# Mutating a minibinder against a bacterial DUF2283 domain-containing protein

The target is a bacterial DUF2283 domain-containing protein: MAEIRVEQQRDDVYLVRVDEGDSSTEHRVTVTDEHVTRFGAGAEAERLLEASFRFLLERESKESILGRFELPVIARYFPEYPDEIRRRLSG

The starting minibinder is: GKITLKEVDEILWEIAEEAKSKEEYEKYISIIKEILKEQGLSEERPYARLFNEVRKYFKKKMKKLQ

Structure prediction before any mutation:
């Protein structure tokens, strides 16, 4: 099972580390206040990011996740993301 | 061995950040595409996503500089 750590670097930029024991990846993700309002269902950016990376890992390997992106990019490639992430965060 | 998605990701973003013109950007992007082709790597997912996002970023950057 992957461990996901989220650390705010500055302003809207977060470092997300995905650790699977024998390997890890790092991702720089921009999450603005607008993104949190739009996708977060009342959760803070860090919780939104953790849930988002669990969503991504269900669909692709950590090595296939982009190394740098803005949060809405997920919805560009996975159209089900807005509804799915809202559901996960509302539980 | 083969270049990794992580390495390509880092290189493409550096190209997008450092290039001062569309011509310079396209030159370096072509080089990376040739490396991927030589190694039998596809420009399909996930590489296609990466190239697309870097291109969008660069176009936005160039608009700001105009």

All structures and binding outcomes here are computed predictions, not measurements.

## 1. E17V+L50K+N52H+K56R

Is E17V+L50K+N52H+K56R predicted to help or harm the starting design's binding?

It harms it. In the parent, binder Glu17 forms a salt bridge with target Arg68, while Leu50, Asn52 and Lys56 meet the target's Leu66, Tyr77 and Arg76, respectively. The variant cannot be placed reliably on the target. Putting a charge against hydrophobic Leu66 may be costly, but no single mutation can be blamed.

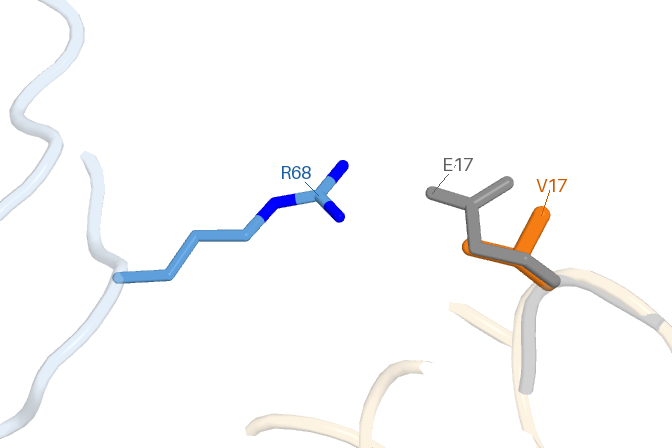
E17V near target Arg68, overlaid on the parent's pose, with the old side chain gray, the new one orange and the target's residues blue. Throughout, dashed lines are the polar contacts of just the one model drawn; the description keeps to bonds found in a majority of the models.

## 2. E17D+R49K+E53R+K56R

Is modelled binding tighter, looser or the same with E17D+R49K+E53R+K56R?

Looser. The parent's Arg49 and Glu53 form salt bridges with target Glu60 and Arg76. E53R turns the second attraction into a likely repulsion, which could explain why the variant finds no dependable binding position, although the other mutations may contribute.

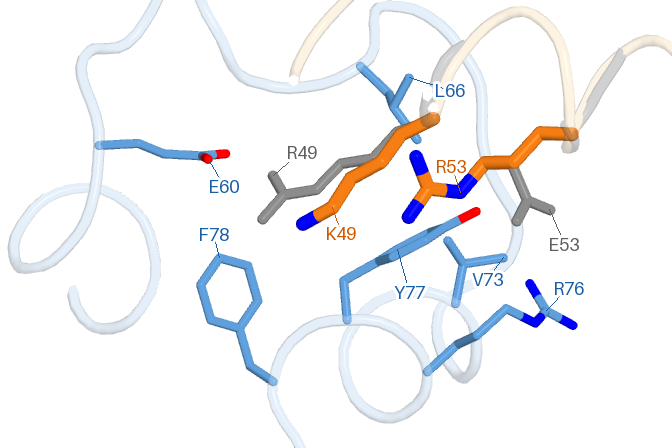
E53R and R49K overlaid on the parent's pose, near target Glu60, Arg76 and Tyr77.

## 3. W13F+R49K+N52E+E53N

Is predicted binding better after W13F+R49K+N52E+E53N, or not?

No, it is worse. The parent's Trp13 lies against target Arg68, and its Arg49, Asn52 and Glu53 all touch target Tyr77. With both patches altered, the variant's placement is uncertain, and the individual effects cannot be separated.

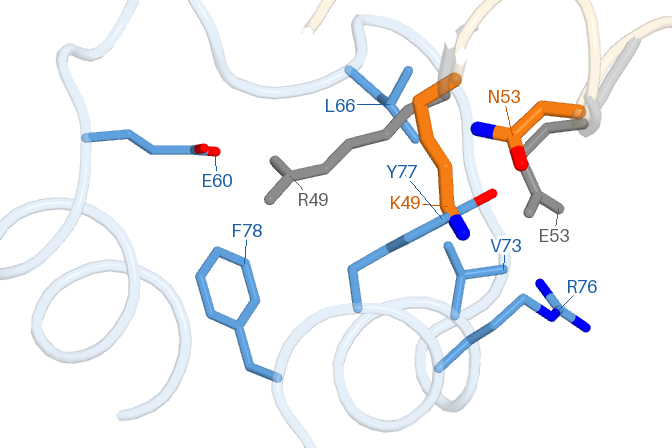
E53N and R49K superimposed on the parent's pose, with target Glu60, Val73, Arg76 and Tyr77.

## 4. R49L

Would the binder be expected to bind better or worse after R49L?

Worse, apparently. Arg49, on binder helix 3, pairs with target Glu60 and rests against Tyr77 and Phe78. Leucine offers hydrophobic surface but less reach and no charge, and no convincing complex emerges. This suggests that the site needs arginine's length, its charge or both.

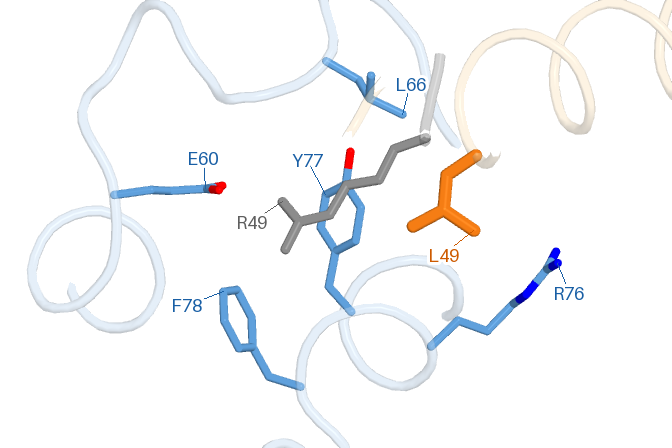
R49L beside target Glu60, Tyr77 and Phe78.

## 5. E53N

Does E53N alone help or harm predicted binding?

It harms it. Glu53, on binder helix 3, touches target Val73 and Tyr77, forms a hydrogen bond with that tyrosine and makes a salt bridge with Arg76. Asparagine, shorter and neutral, probably cannot fill all these roles, and the variant has no well-defined place on the target.

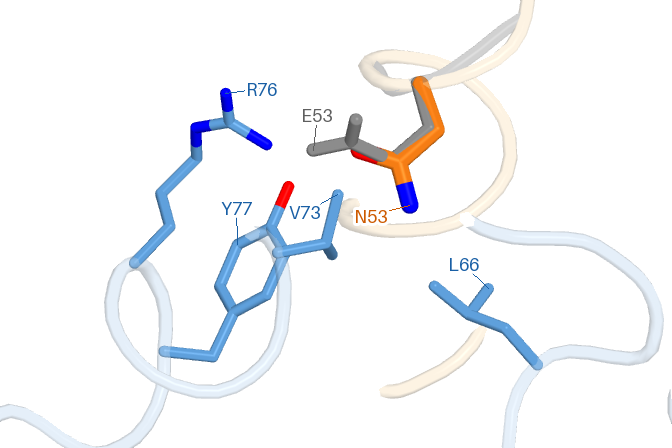
E53N laid over the parent's pose, near target Leu66, Val73, Arg76 and Tyr77.

## 6. L5F

What is the computed verdict on L5F: tighter, looser or the same binding?

Far tighter. Leu5, on binder helix 1, touches target Ser64, whereas phenylalanine reaches Leu66 as well. The larger ring plausibly covers this hydrophobic spot more fully. The gain comes even though binder Asp9 and Arg49 lose their packing against target Gly67 and Phe78, respectively. This variant becomes the parent.

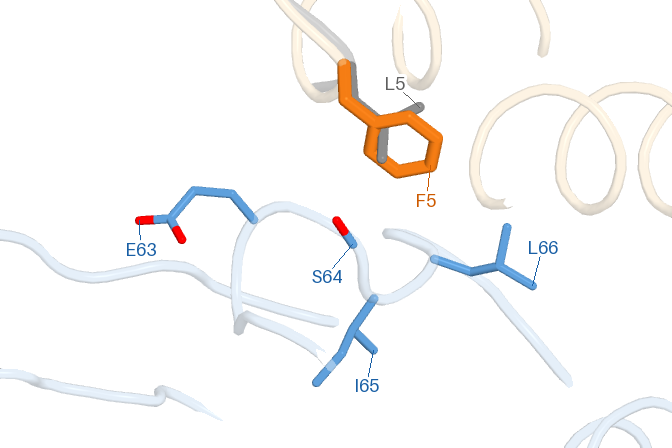
L5F alongside target Glu63, Ser64, Ile65 and Leu66.

## 7. D9K+E43K+Y47I+F51L

Is modelled binding better after D9K+E43K+Y47I+F51L?

No, it is far worse. Of these binder residues, only Asp9 has a steady target contact, a hydrogen bond to the backbone of Gly67. A lysine side chain cannot accept such a bond, which may explain why the variant cannot be placed with confidence. Replacing two aromatic residues on helix 3 could also disturb the binder's own packing.

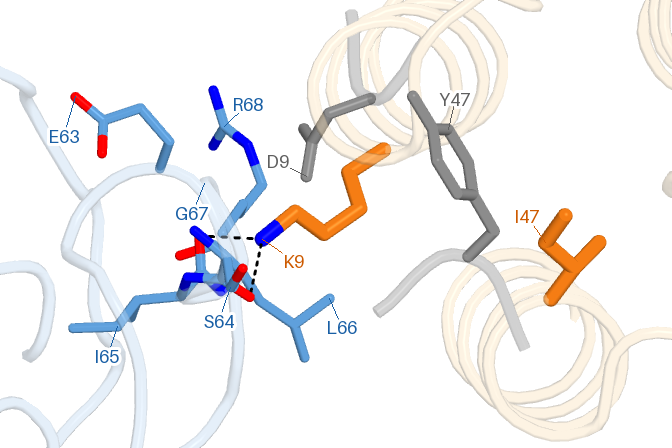
D9K and Y47I with the target stretch from Glu63 to Arg68.

## 8. E17D

Would predicted binding be better or worse after E17D alone?

Better. Aspartate on binder helix 1 keeps the salt bridge to target Arg68 with a side chain one carbon shorter. Elsewhere, target Leu66 gains contact with binder Glu53 and loses it with Phe5, and binder Lys56 stops resting against target Arg76. A less flexible salt bridge may seat the binder more favorably, though the contacts do not settle this. The mutation is carried forward.

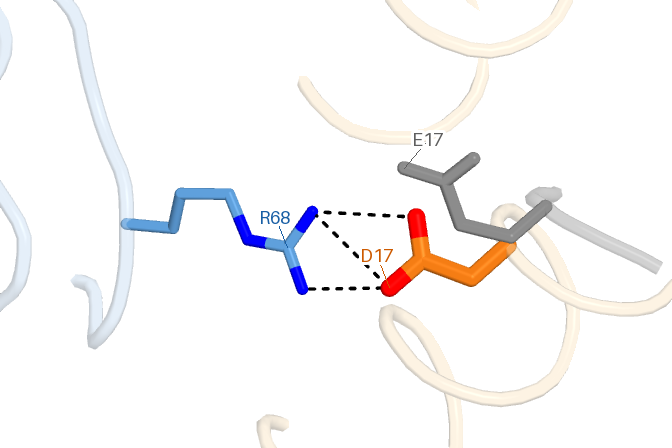
E17D beside target Arg68.

## 9. N52F

Is N52F expected to help or harm binding?

Neither, really. On binder helix 3, asparagine's hydrogen bond to target Tyr77 gives way to a phenyl ring lying against target Arg76. The two contacts may be of similar value. The parent keeps Asn52.

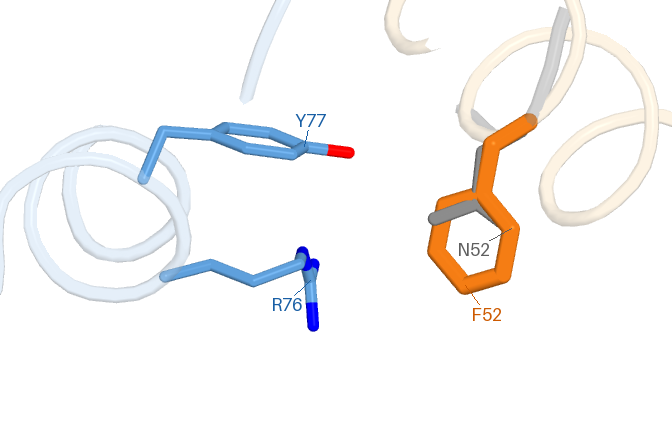
N52F next to target Arg76 and Tyr77.

## 10. K27Y

Does K27Y make computed binding tighter, looser or the same?

About the same. Neither lysine nor tyrosine at this position on binder helix 2 makes lasting contact with the target, so the ring presumably has nothing to add. The parent is unchanged.

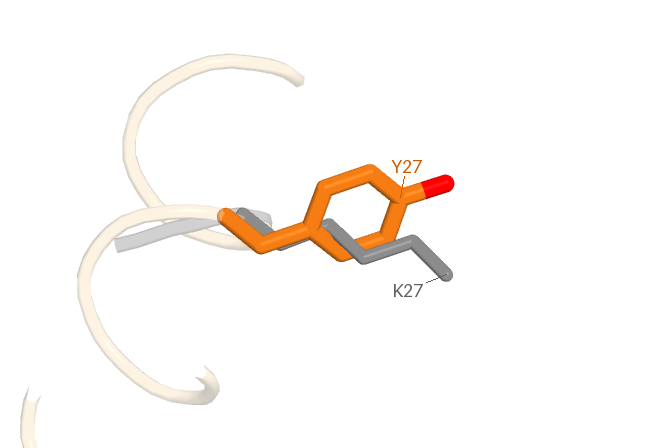
K27Y, with no target residue close enough to be drawn.

## 11. E18N

Is predicted binding better after E18N, or not?

No, it is essentially unchanged. Although position 18 follows Asp17 on binder helix 1, neither glutamate nor asparagine there steadily engages the target. Binder Lys56 regains its packing against target Arg76 without evident benefit, and the mutation is not kept.

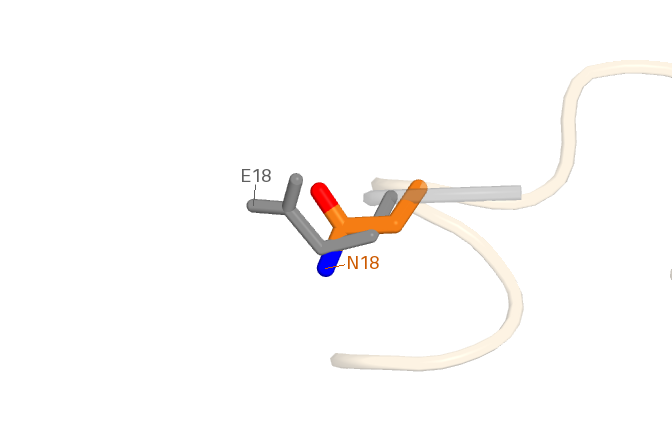
E18N, with no target residue near enough to show.

## 12. F5L+D17N+L50F+E53K

Would the binder be expected to bind better or worse after F5L+D17N+L50F+E53K?

Much worse. The variant undoes the favorable L5F, neutralizes the partner of target Arg68, enlarges the residue against target Leu66 and puts a positive charge where the binder met target Arg76. Any of these could hurt, and there is no trustworthy complex in which to inspect them.

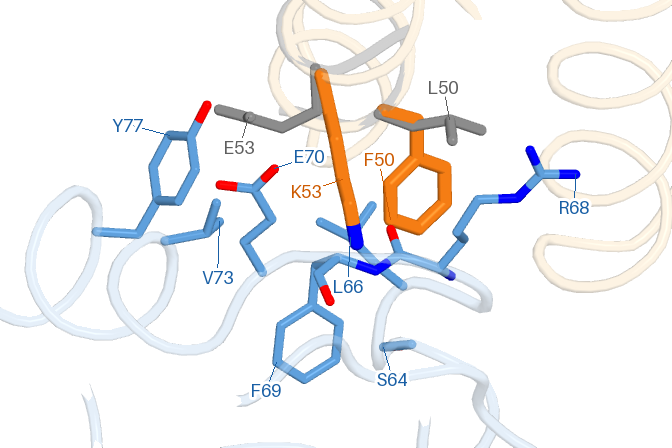
E53K and L50F overlaid on the parent's pose, near target Leu66, Val73 and Tyr77.

## 13. K59E

Does K59E help or harm modelled binding?

Neither. Position 59 on binder helix 3 has no consistent target contact with either charge, so the reversal probably lies too far from a partner to matter. The parent keeps its lysine.

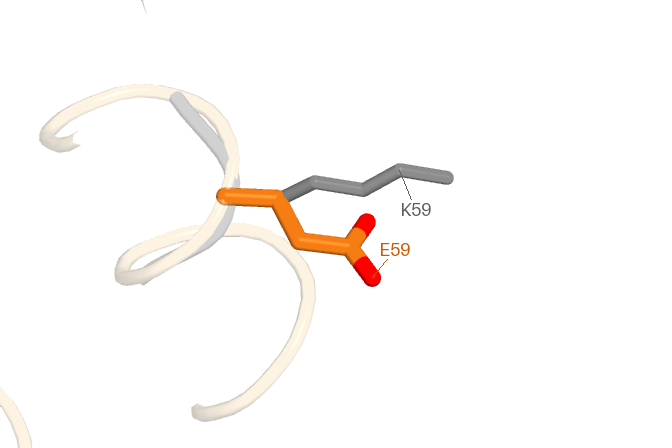
K59E, with no target residue within drawing range.

## 14. K56L

What is the predicted verdict on K56L: tighter, looser or the same?

Much the same. Lys56, on binder helix 3, sits near the like charge of target Arg76. Leucine removes that potential repulsion but only grazes the arginine. The charge pairing therefore seems to cost little, and Lys56 stays.

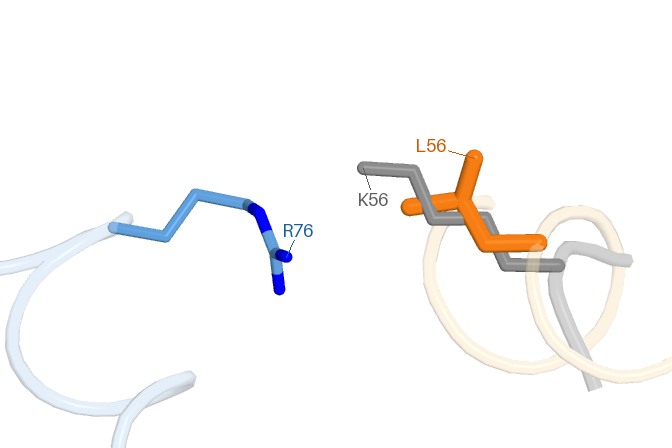
K56L near target Arg76.

## 15. K56S

Is computed binding better after K56S?

No, it is worse. Serine also removes the positive charge near target Arg76, but keeps no regular contact with the target. Since leucine is tolerated, side-chain size may matter here more than charge. Serine also favors helices less than lysine or leucine does.

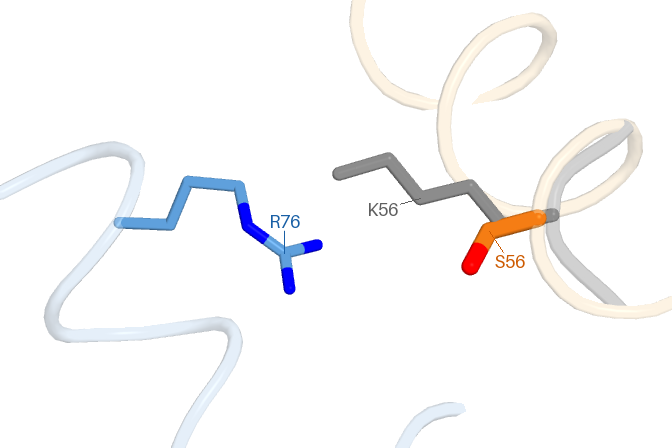
K56S shown with target Arg76.

## 16. F5Y+D17E+E53P+K60F

Would modelled binding be better or worse after F5Y+D17E+E53P+K60F?

Far worse. The parent's Phe5 touches target Ser64, its Asp17 pairs with Arg68 and its Lys60 just brushes Glu70. E53P is a natural suspect, since proline removes the acid that engages target Arg76 and Tyr77 and can kink binder helix 3. However, the helpful E17D is also reversed, and the variant's placement is too uncertain to divide the blame.

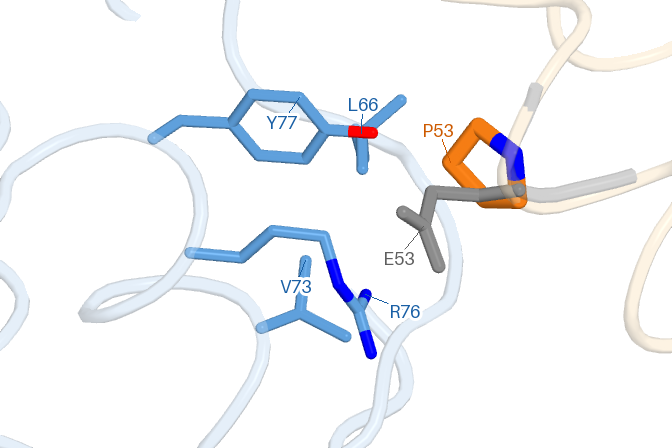
E53P superimposed on the parent's pose, with target Leu66, Val73, Arg76 and Tyr77.

## 17. E26D+R45P+A48Q+K64A

Is E26D+R45P+A48Q+K64A predicted to help or harm binding?

It helps. Of the old residues, on binder helices 2 and 3, only Arg45 skims the target, at Phe78, and none of the new ones makes steady contact. Elsewhere, binder Phe5 and Lys56 again press against target Leu66 and Arg76, while binder Arg49 loses a hydrogen bond to the backbone of target Ser64.

The benefit seems indirect. Proline can suit the start of a helix and might steady helix 3, but no mutation is tested alone. All four pass into the parent.

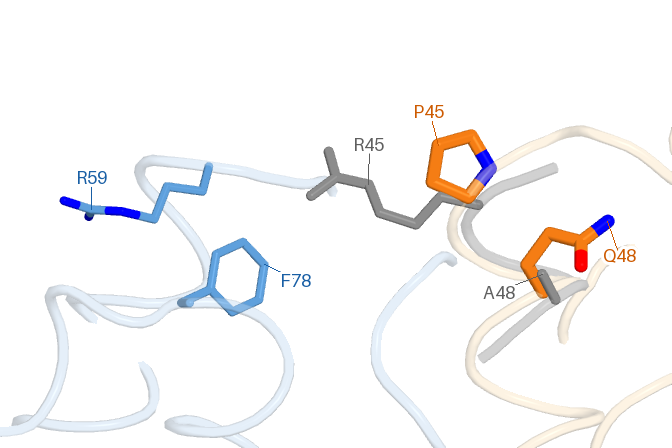
R45P and A48Q with target Arg59 and Phe78.

## 18. K6R

Is expected binding tighter, looser or the same with K6R?

About the same. Lys6, on binder helix 1, hardly reaches target Glu63. Arginine lies against that residue and forms hydrogen bonds to the backbone of target Glu63 and Ile65. The contacts do not explain why this brings no clear gain, and the mutation is left out.

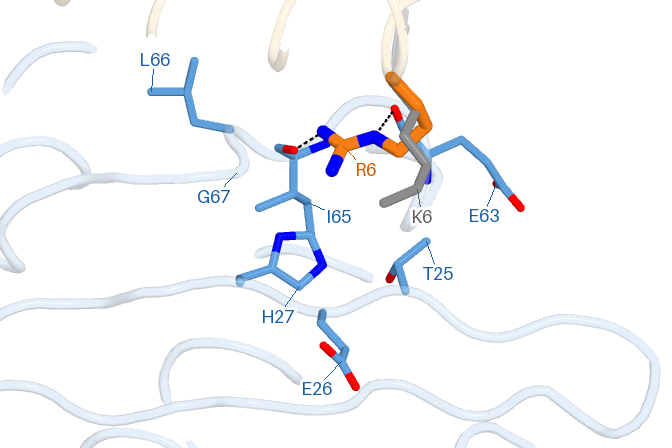
K6R near target Glu63, Ile65, Leu66 and Gly67.

## The final design and what the target wants

The best design carries L5F+E17D+E26D+R45P+A48Q+K64A: GKITFKEVDEILWEIADEAKSKEEYDKYISIIKEILKEQGLSEEPPYQRLFNEVRKYFKKKMKALQ

It is predicted to bind far better than the starting design, with a confidently modelled interface.

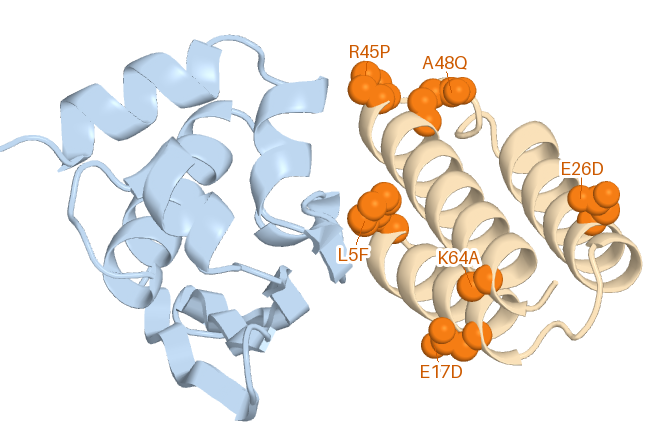
The final complex, with the target pale blue, the binder pale orange and the side chains that differ from the start as orange spheres.

On binder helix 1, the predictions favor phenylalanine over leucine at position 5, against target Ser64 and Leu66, and aspartate over glutamate at position 17, opposite target Arg68. On helix 3, they favor a long, basic Arg49 for target Glu60 and an acidic Glu53 for target Arg76, both also lying against target Tyr77. Binder position 56 does better with lysine or leucine than with serine, while position 52 accepts asparagine or phenylalanine.

The binder's Asp9, Trp13, Pro46 and Leu50 complete the interface along the target stretch from Ser64 to Arg68, though none is tested alone. The predictions argue against losing or reversing the charges in the salt bridges, and against a very small side chain at binder position 56. Extra hydrogen bonds do not guarantee a predicted gain, and mutations outside the interface are often neutral but can help in combination.